# Shaping a nanobody against a phage tail assembly chaperone

How can one small binding surface suit both oily side chains and charged ones? That is the problem posed by this site on a tail assembly chaperone from an unclassified Caudoviricetes phage, where partly hydrophobic helices lie near polar strands and an acidic tail. Covering nonpolar surface is generally favorable, but a polar group stripped of water needs a new partner.

Target sequence, possibly one domain of the protein: MTMNKTTGQFETADGTVHEGIRIMLQDKLQLERTARIKKWDVQESPFTTTAFLVWHAAKREKITELSFEEFSDQIIDATMDTEGDDSDLAQS

Starting nanobody (VHH): EVQLQASGGGLVQPGGSLRLSCAASGITLSFYSMSWYRQAPGKQREVVATIGGSGRTKYQDSVEGRFTISRDMAKNTVYLQMNSLKPEDTAVYFCNAQDIIFPGTEYWGQGTQVTVSS

Predicted structure:
């Protein structure tokens, strides 16, 4: 059994794309802590959840210095993909 | 409630084409890794194609170039266009949705039979 990798990407207003941002367990744990405090329904707020995970990972990797609020206001989009099974599927 | 309704299977001759559809309800496709799996008699279920949250696609080696996974966000539906079908493509095909954030959350559709007979 192979663990799936979750990666994130975001696009800034100037068209720059930052991709290959690994989403780690610590990012997910911080999401849970933050969601509890902010009373987010993680399951029913997938845009907020996605933006937070990508932001937290990007900040941890020093790709962005923005706060979450600033990040959410300034990026064009943030998305995530599952990457961990490259050996199971041909890349296209 | 999440439901994945797979359809479009059938009997075709070698070299023929079919398009499978997976109509999803209760989820938004961009937050799920959507996959087609297949299972032939006596074999383990295997992943055939995947489309991720960004729209990026991946394919099993044996189908790359012949099959195309796609999605229509307005209809909340995932497709598998299967061209140049071969007898070894005969299987029950299943639609799968896996939550990208919480991968333990996974949904399966009912299978649709594809039979490629010579």
């Amino acid at each position: 059994m192979t663990m799936n990798k979750t990666t994130g990407q975001f696009e800034t207003a100037d068209g720059t794309v930052h991709e290959g941002i690994r989403i780690m367990l610590q990012d997910k744990l911080q999401l849970e802590r933050t969601a509890r405090i902010k009373k987010w329904d993680v399951q029913e707020s997938p845009f907020t959840t996605t933006a937070f995970l990508v932001w937290h990972a990007a900040k941890r990797e020093k790709i962005t210095e923005l706060s979450f609020e600033e990040f959410s206001d300034q990026i064009i989009d943030a998305t995530m993909d599952t990457e961990g099974d490259d050996s199971d599927l041909a890349q296209s | 409630e999440v439901q994945l309704q797979a359809s479009g299977g059938g009997l075709v001759q070698p070299g023929g084409s079919l398009r499978l559809s997976c109509a999803a309800s209760g989820i938004t496709l961009s937050f799920y890794s959507m996959s087609w799996y297949r299972q032939a008699p006596g074999k383990q279920r295997e992943v055939v194609a995947t489309i991720g949250g960004s729209g990026r696609t991946k394919y099993q080696d044996s189908v790359e170039g012949r099959f195309t996974i796609s999605r229509d966000m307005a209809k909340n539906t995932v497709y598998l266009q299967m061209n140049s079908l071969k007898p070894e493509d005969t299987a029950v095909y299943f639609c799968n949705a896996q939550d990208i954030i919480f991968p333990g959350t996974e949904y399966w559709g009912q299978g649709t039979q594809v039979t490629v007979s010579s």

Computation is the sole source of the structures and binding effects described here; none is measured. Residues are numbered sequentially along each chain, not by an antibody scheme. Every mutation is in the binder, and each mutant is built on and compared with the incumbent, the best design so far.

## S33Y and Y59F

Problem. In CDR1, S33 grazes target T82. In CDR2, Y59 packs against target S92 and forms a backbone hydrogen bond with target A90. What follows from enlarging the first and removing the second's hydroxyl?

Solution. The pair is expected to reduce affinity, and no reliable pose emerges. Tyrosine may be too large at 33, though neither mutation is tested alone.

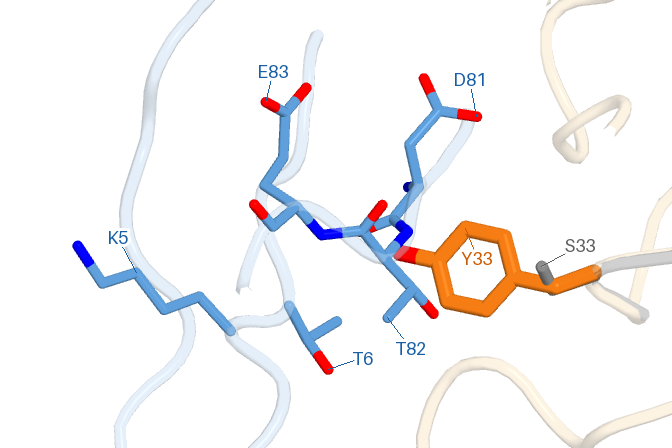
S33Y laid onto the earlier design's pose near target D81, T82 and E83, with the old side chain gray, the new one orange and target residues blue. These views use one predicted model apiece and draw its polar contacts as dashes; some don't hold up in repeat predictions, and the text doesn't count them.

## G52I and I101D

Problem. G52 in CDR2 only brushes target D81. I101 in CDR3 packs on target T49, L53 and M80, and its backbone hydrogen-bonds to target K28. How does the binder fare with isoleucine at 52 and aspartate at 101?

Solution. Reduced affinity is expected, with the binding geometry uncertain. A charge among leucine and methionine is a plausible cost, but G52I may also contribute.

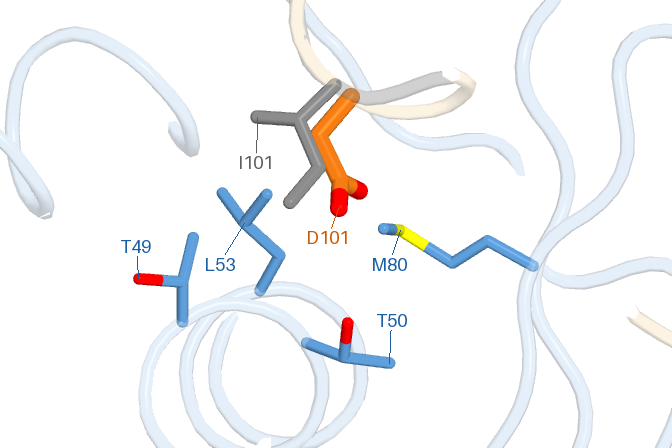
I101D laid onto the earlier design's pose beside target T49, L53 and M80.

## G53L

Problem. The backbone of CDR2's G53 hydrogen-bonds to target D81. What does a leucine side chain do here?

Solution. G53L is expected to reduce affinity, and the mutant cannot be placed with confidence. The loop may need glycine's small size or flexibility to approach D81.

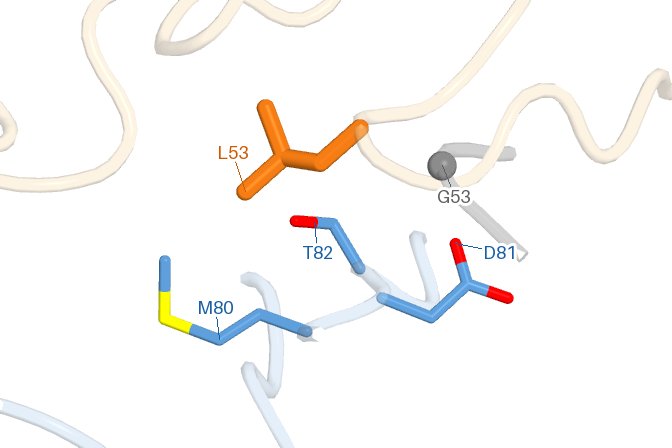
G53L with target M80, D81 and T82.

## K58E and I100S

Problem. K58 in CDR2 forms a salt bridge with target D86 and packs on target L89. I100 in CDR3 lies against target M80 and D81, its backbone bonded to target T6. What comes of reversing the charge and shrinking the isoleucine?

Solution. The expected result is reduced affinity, without a dependable pose. Glutamate could repel the acidic tail and serine could give up packing; their shares cannot be separated.

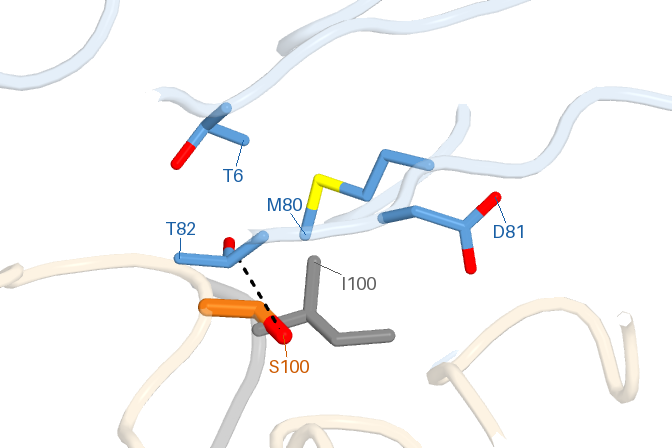
I100S with target T6, M80, D81 and T82.

## S54N

Problem. S54 in CDR2 hydrogen-bonds to target D81 through both backbone and side chain. How does asparagine, another donor, compare?

Solution. It is expected to reduce affinity, and the complex is left unresolved. Serine's short reach probably lets side chain and backbone meet the same aspartate.

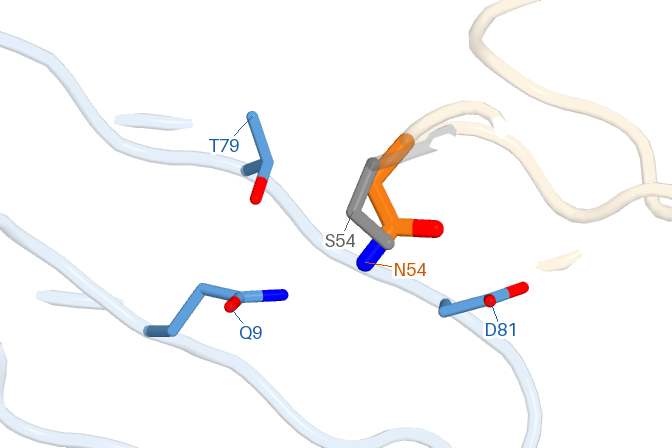
S54N with target Q9, T79 and D81.

## R56H

Problem. R56 in CDR2 makes salt bridges with target E19, D81 and E83. What is histidine's effect?

Solution. Affinity is expected to fall, and no trustworthy arrangement appears. Shorter and mostly uncharged at neutral pH, histidine likely cannot serve this acidic cluster.

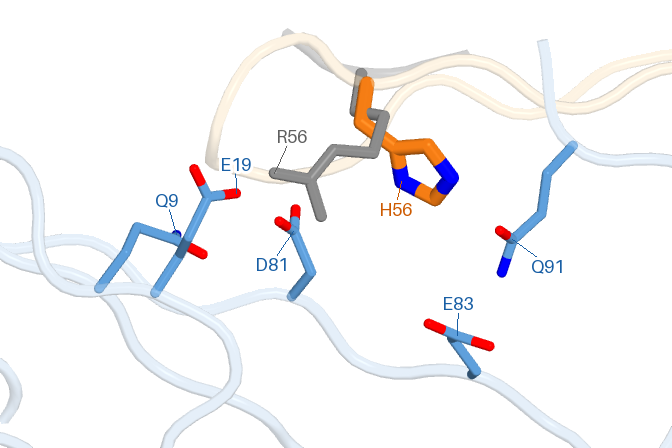
R56H with target E19, D81 and E83.

## G52Q

Problem. G52 has only a glancing contact with target D81. What happens when it becomes glutamine?

Solution. G52Q is expected to enhance affinity, and this mutant becomes the incumbent. Q52 packs on D81 and hydrogen-bonds to both the backbone and side chain of target T82. Its amide appears to supply polar partners that glycine cannot offer the strand.

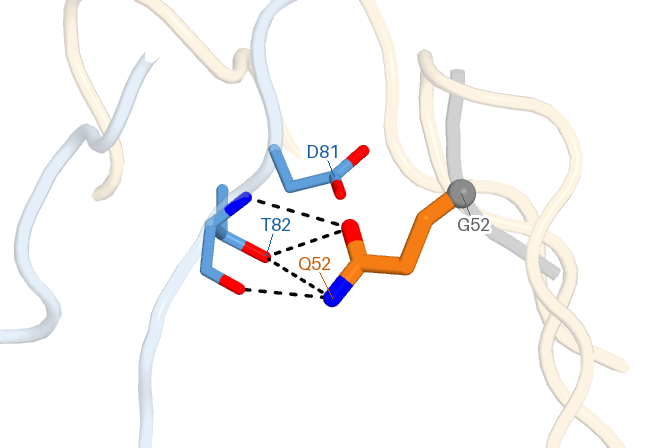
G52Q with target D81 and T82.

## F31L and Q52R

Problem. In the incumbent, CDR1's F31 rests on target P46 and T49, while Q52 packs on target D81 and bonds to target T82. How do leucine and arginine perform in their places?

Solution. Together they are expected to reduce affinity. L31 packs on target V42, Q43 and P46. R52 keeps the D81 packing and the bond to T82's backbone but loses the bond to its side chain, and binder K58 loses its salt bridge with target D86. The missing polar contacts may be responsible, though the mutations are not separated.

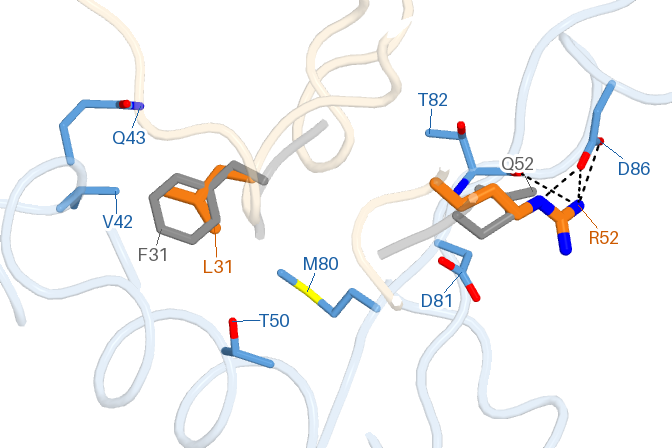
F31L and Q52R with target V42, Q43, D81 and T82.

## P103Q

Problem. P103 in CDR3 packs against target N4. What does a flexible, polar glutamine change?

Solution. The mutation is expected to reduce affinity. Q103 keeps the packing and adds hydrogen bonds to target T6 and the backbone of N4. Elsewhere, however, Q52 loses its bond to target T82's side chain, K58 its bridge to target D86, and I101 its packing on target K28. Proline may hold the loop in a shape that suits the wider interface.

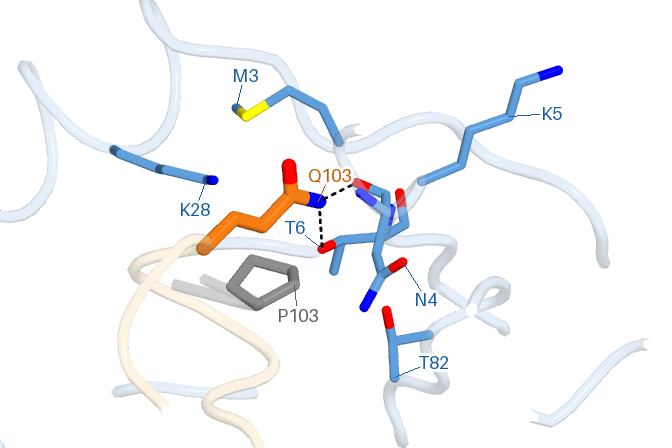
P103Q with target N4, K5 and T6.

## I100L

Problem. I100 now packs on target M80, D81 and T82, with a backbone bond to target T6. How does its isomer leucine compare?

Solution. Leucine is expected to reduce affinity, despite keeping these contacts. Binder G53 gains a backbone bond to M80, while I101 stops packing on target K28. Moving the side chain's branch may unsettle its neighbor, but the contacts give no firm explanation.

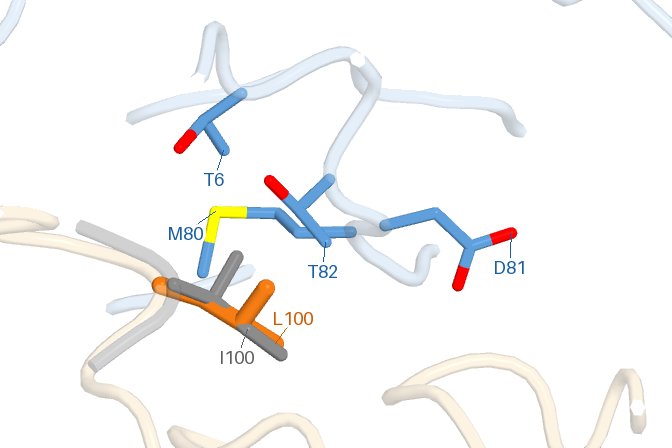
I100L with target T6, M80, D81 and T82.

## G53R and I100T

Problem. The backbone of G53 meets target D81, and I100 covers target M80 to T82. What results from arginine at 53 and threonine at 100?

Solution. A large reduction in affinity is expected, with no credible pose. Arginine may crowd the loop, as leucine may in G53L, and threonine keeps isoleucine's branching but offers less nonpolar surface. Either could be at fault.

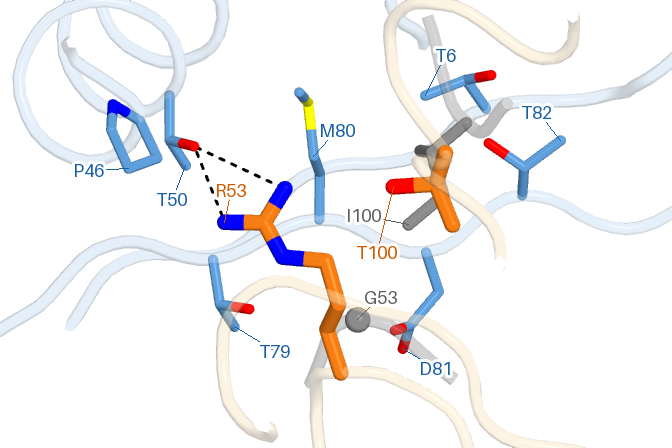
G53R and I100T with target T6, M80, D81 and T82.

## Q52H

Problem. Q52 lies on target D81 and bonds to target T82's backbone and hydroxyl. Histidine can also donate and accept hydrogen bonds; how does it do?

Solution. Q52H is expected to reduce affinity sharply, and its placement is uncertain. A rigid ring probably cannot match the reach and angles of glutamine's amide, and may clash where glycine simply leaves space.

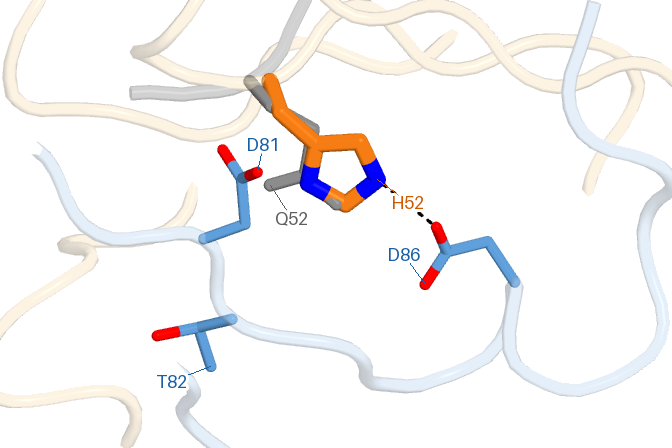
Q52H with target D81, T82 and D86.

## R56W and I100H

Problem. In the incumbent, R56 pairs with target E19 and D81, and I100 packs along target M80 to T82. What do aromatic rings bring to these positions?

Solution. They are expected to reduce affinity greatly, and no convincing complex forms in the model. Tryptophan cannot make salt bridges, and histidine puts a polar ring beside methionine. Both are plausible causes.

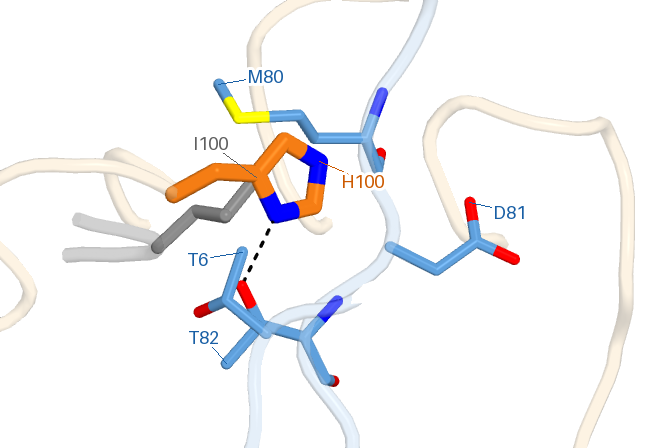
I100H with target T6, M80, D81 and T82.

## S30T and S54L

Problem. S30 in CDR1 makes only faint contact with target P46, while S54 hydrogen-bonds to target D81. What is the effect of threonine at 30 and leucine at 54?

Solution. Expected affinity drops steeply, and the pose is unreliable. Leucine removes the hydroxyl that serves D81, a suspicion consistent with S54N, but S30T's part is unknown.

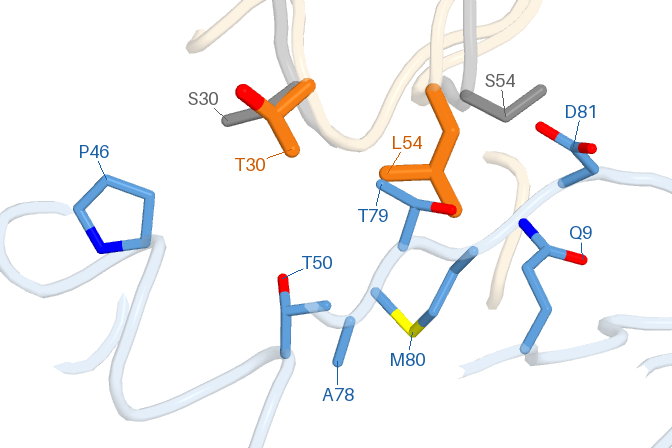
S30T and S54L laid onto the earlier design's pose near target P46, T79 and D81.

## S30I and F31L

Problem. S30 skims target P46, and F31 packs on target P46 and T49. How does CDR1 fare with isoleucine and leucine?

Solution. The pair is expected to enhance affinity greatly, and both mutations join Q52 in the new incumbent. I30 packs on target P46 and F47, and L31 on target V42, Q43 and P46. Together they likely cover this largely nonpolar helical surface better, although neither is isolated. The bridge from K58 to target D86 disappears, so it seems dispensable. L31 makes the same contacts alongside Q52R, which suggests that its company matters.

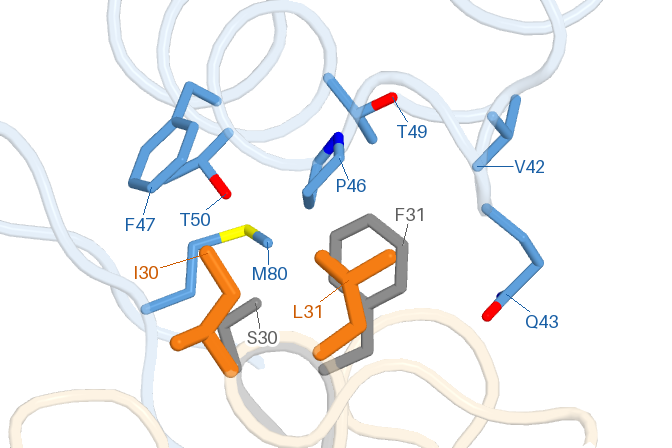
S30I and F31L with target V42, Q43, P46 and F47.

## I100L with I30 and L31

Problem. I100 still packs on target M80, D81 and T82 and bonds to target T6. What does leucine do in this background?

Solution. Once more, it is expected to reduce affinity. The local contacts persist and G53 again gains a backbone bond to M80, but I101 loses its packing on M80, and P103 its packing on target N4. In both backgrounds, isoleucine seems to support the rest of CDR3 better.

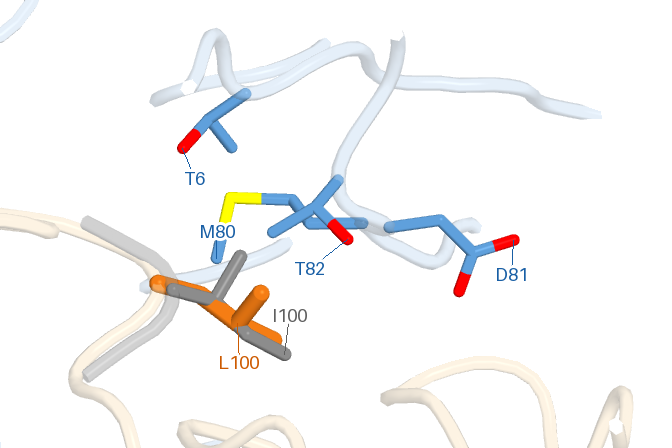
I100L with target T6, M80, D81 and T82.

## P103Q with I30 and L31

Problem. P103 still rests on target N4. How does glutamine behave alongside the altered CDR1?

Solution. Here too, reduced affinity is expected. Q103 packs on N4 and bonds to its backbone and to target T6. Binder S33 and T50 gain contacts with target D85, and K58 packs on target D86. Yet Q52 again loses its bond to target T82's side chain, a recurring loss that may outweigh the additions.

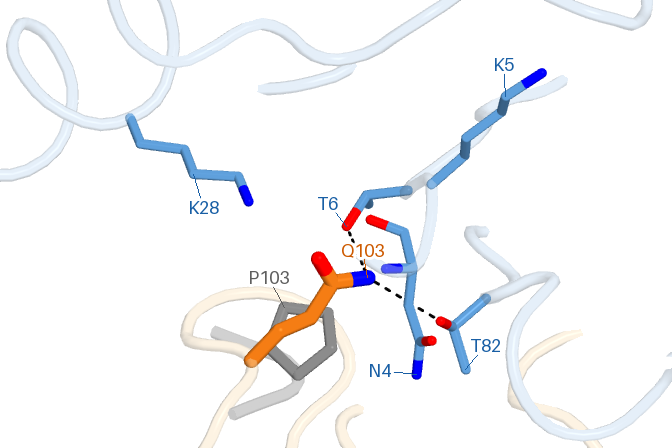
P103Q with target N4, T6 and T82.

## The final design

The best design carries S30I, F31L and G52Q. It is expected to enhance affinity greatly over the start, though its predicted interface is only moderately confident.

Final sequence: EVQLQASGGGLVQPGGSLRLSCAASGITLILYSMSWYRQAPGKQREVVATIQGSGRTKYQDSVEGRFTISRDMAKNTVYLQMNSLKPEDTAVYFCNAQDIIFPGTEYWGQGTQVTVSS

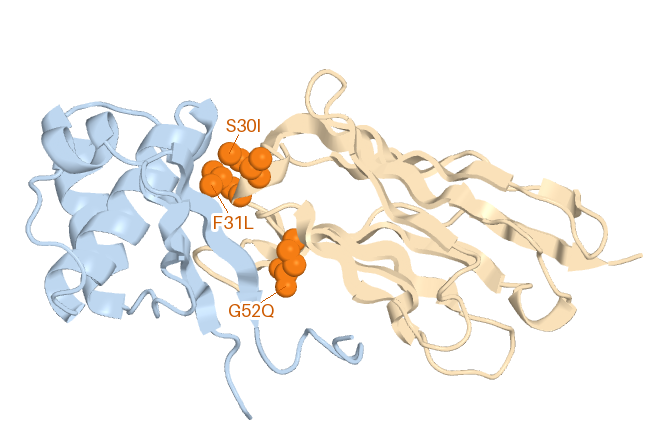
The final complex, with the target pale blue, the binder pale orange and the side chains that differ from the start as orange spheres.

## What the target wants

On the helical patch formed by target V42, Q43, P46 and F47, the predictions favor aliphatic side chains, with I30 and L31 together. Along target D81 and T82, they favor precisely fitted CDR2 chemistry: glutamine at 52, glycine at 53, serine's short hydroxyl at 54 and arginine's charge at 56.

In CDR3, they favor isoleucine at 100 against target M80 to T82, a hydrophobic residue at 101 against target K28, L53 and M80, and proline at 103 against target N4. They disfavor histidine at 52 or 56, bulk at 53 or 54, and even leucine at 100. Extra hydrogen bonds are not enough in themselves: the predictions favor keeping Q52's hold on target T82 and the packing of CDR3 intact.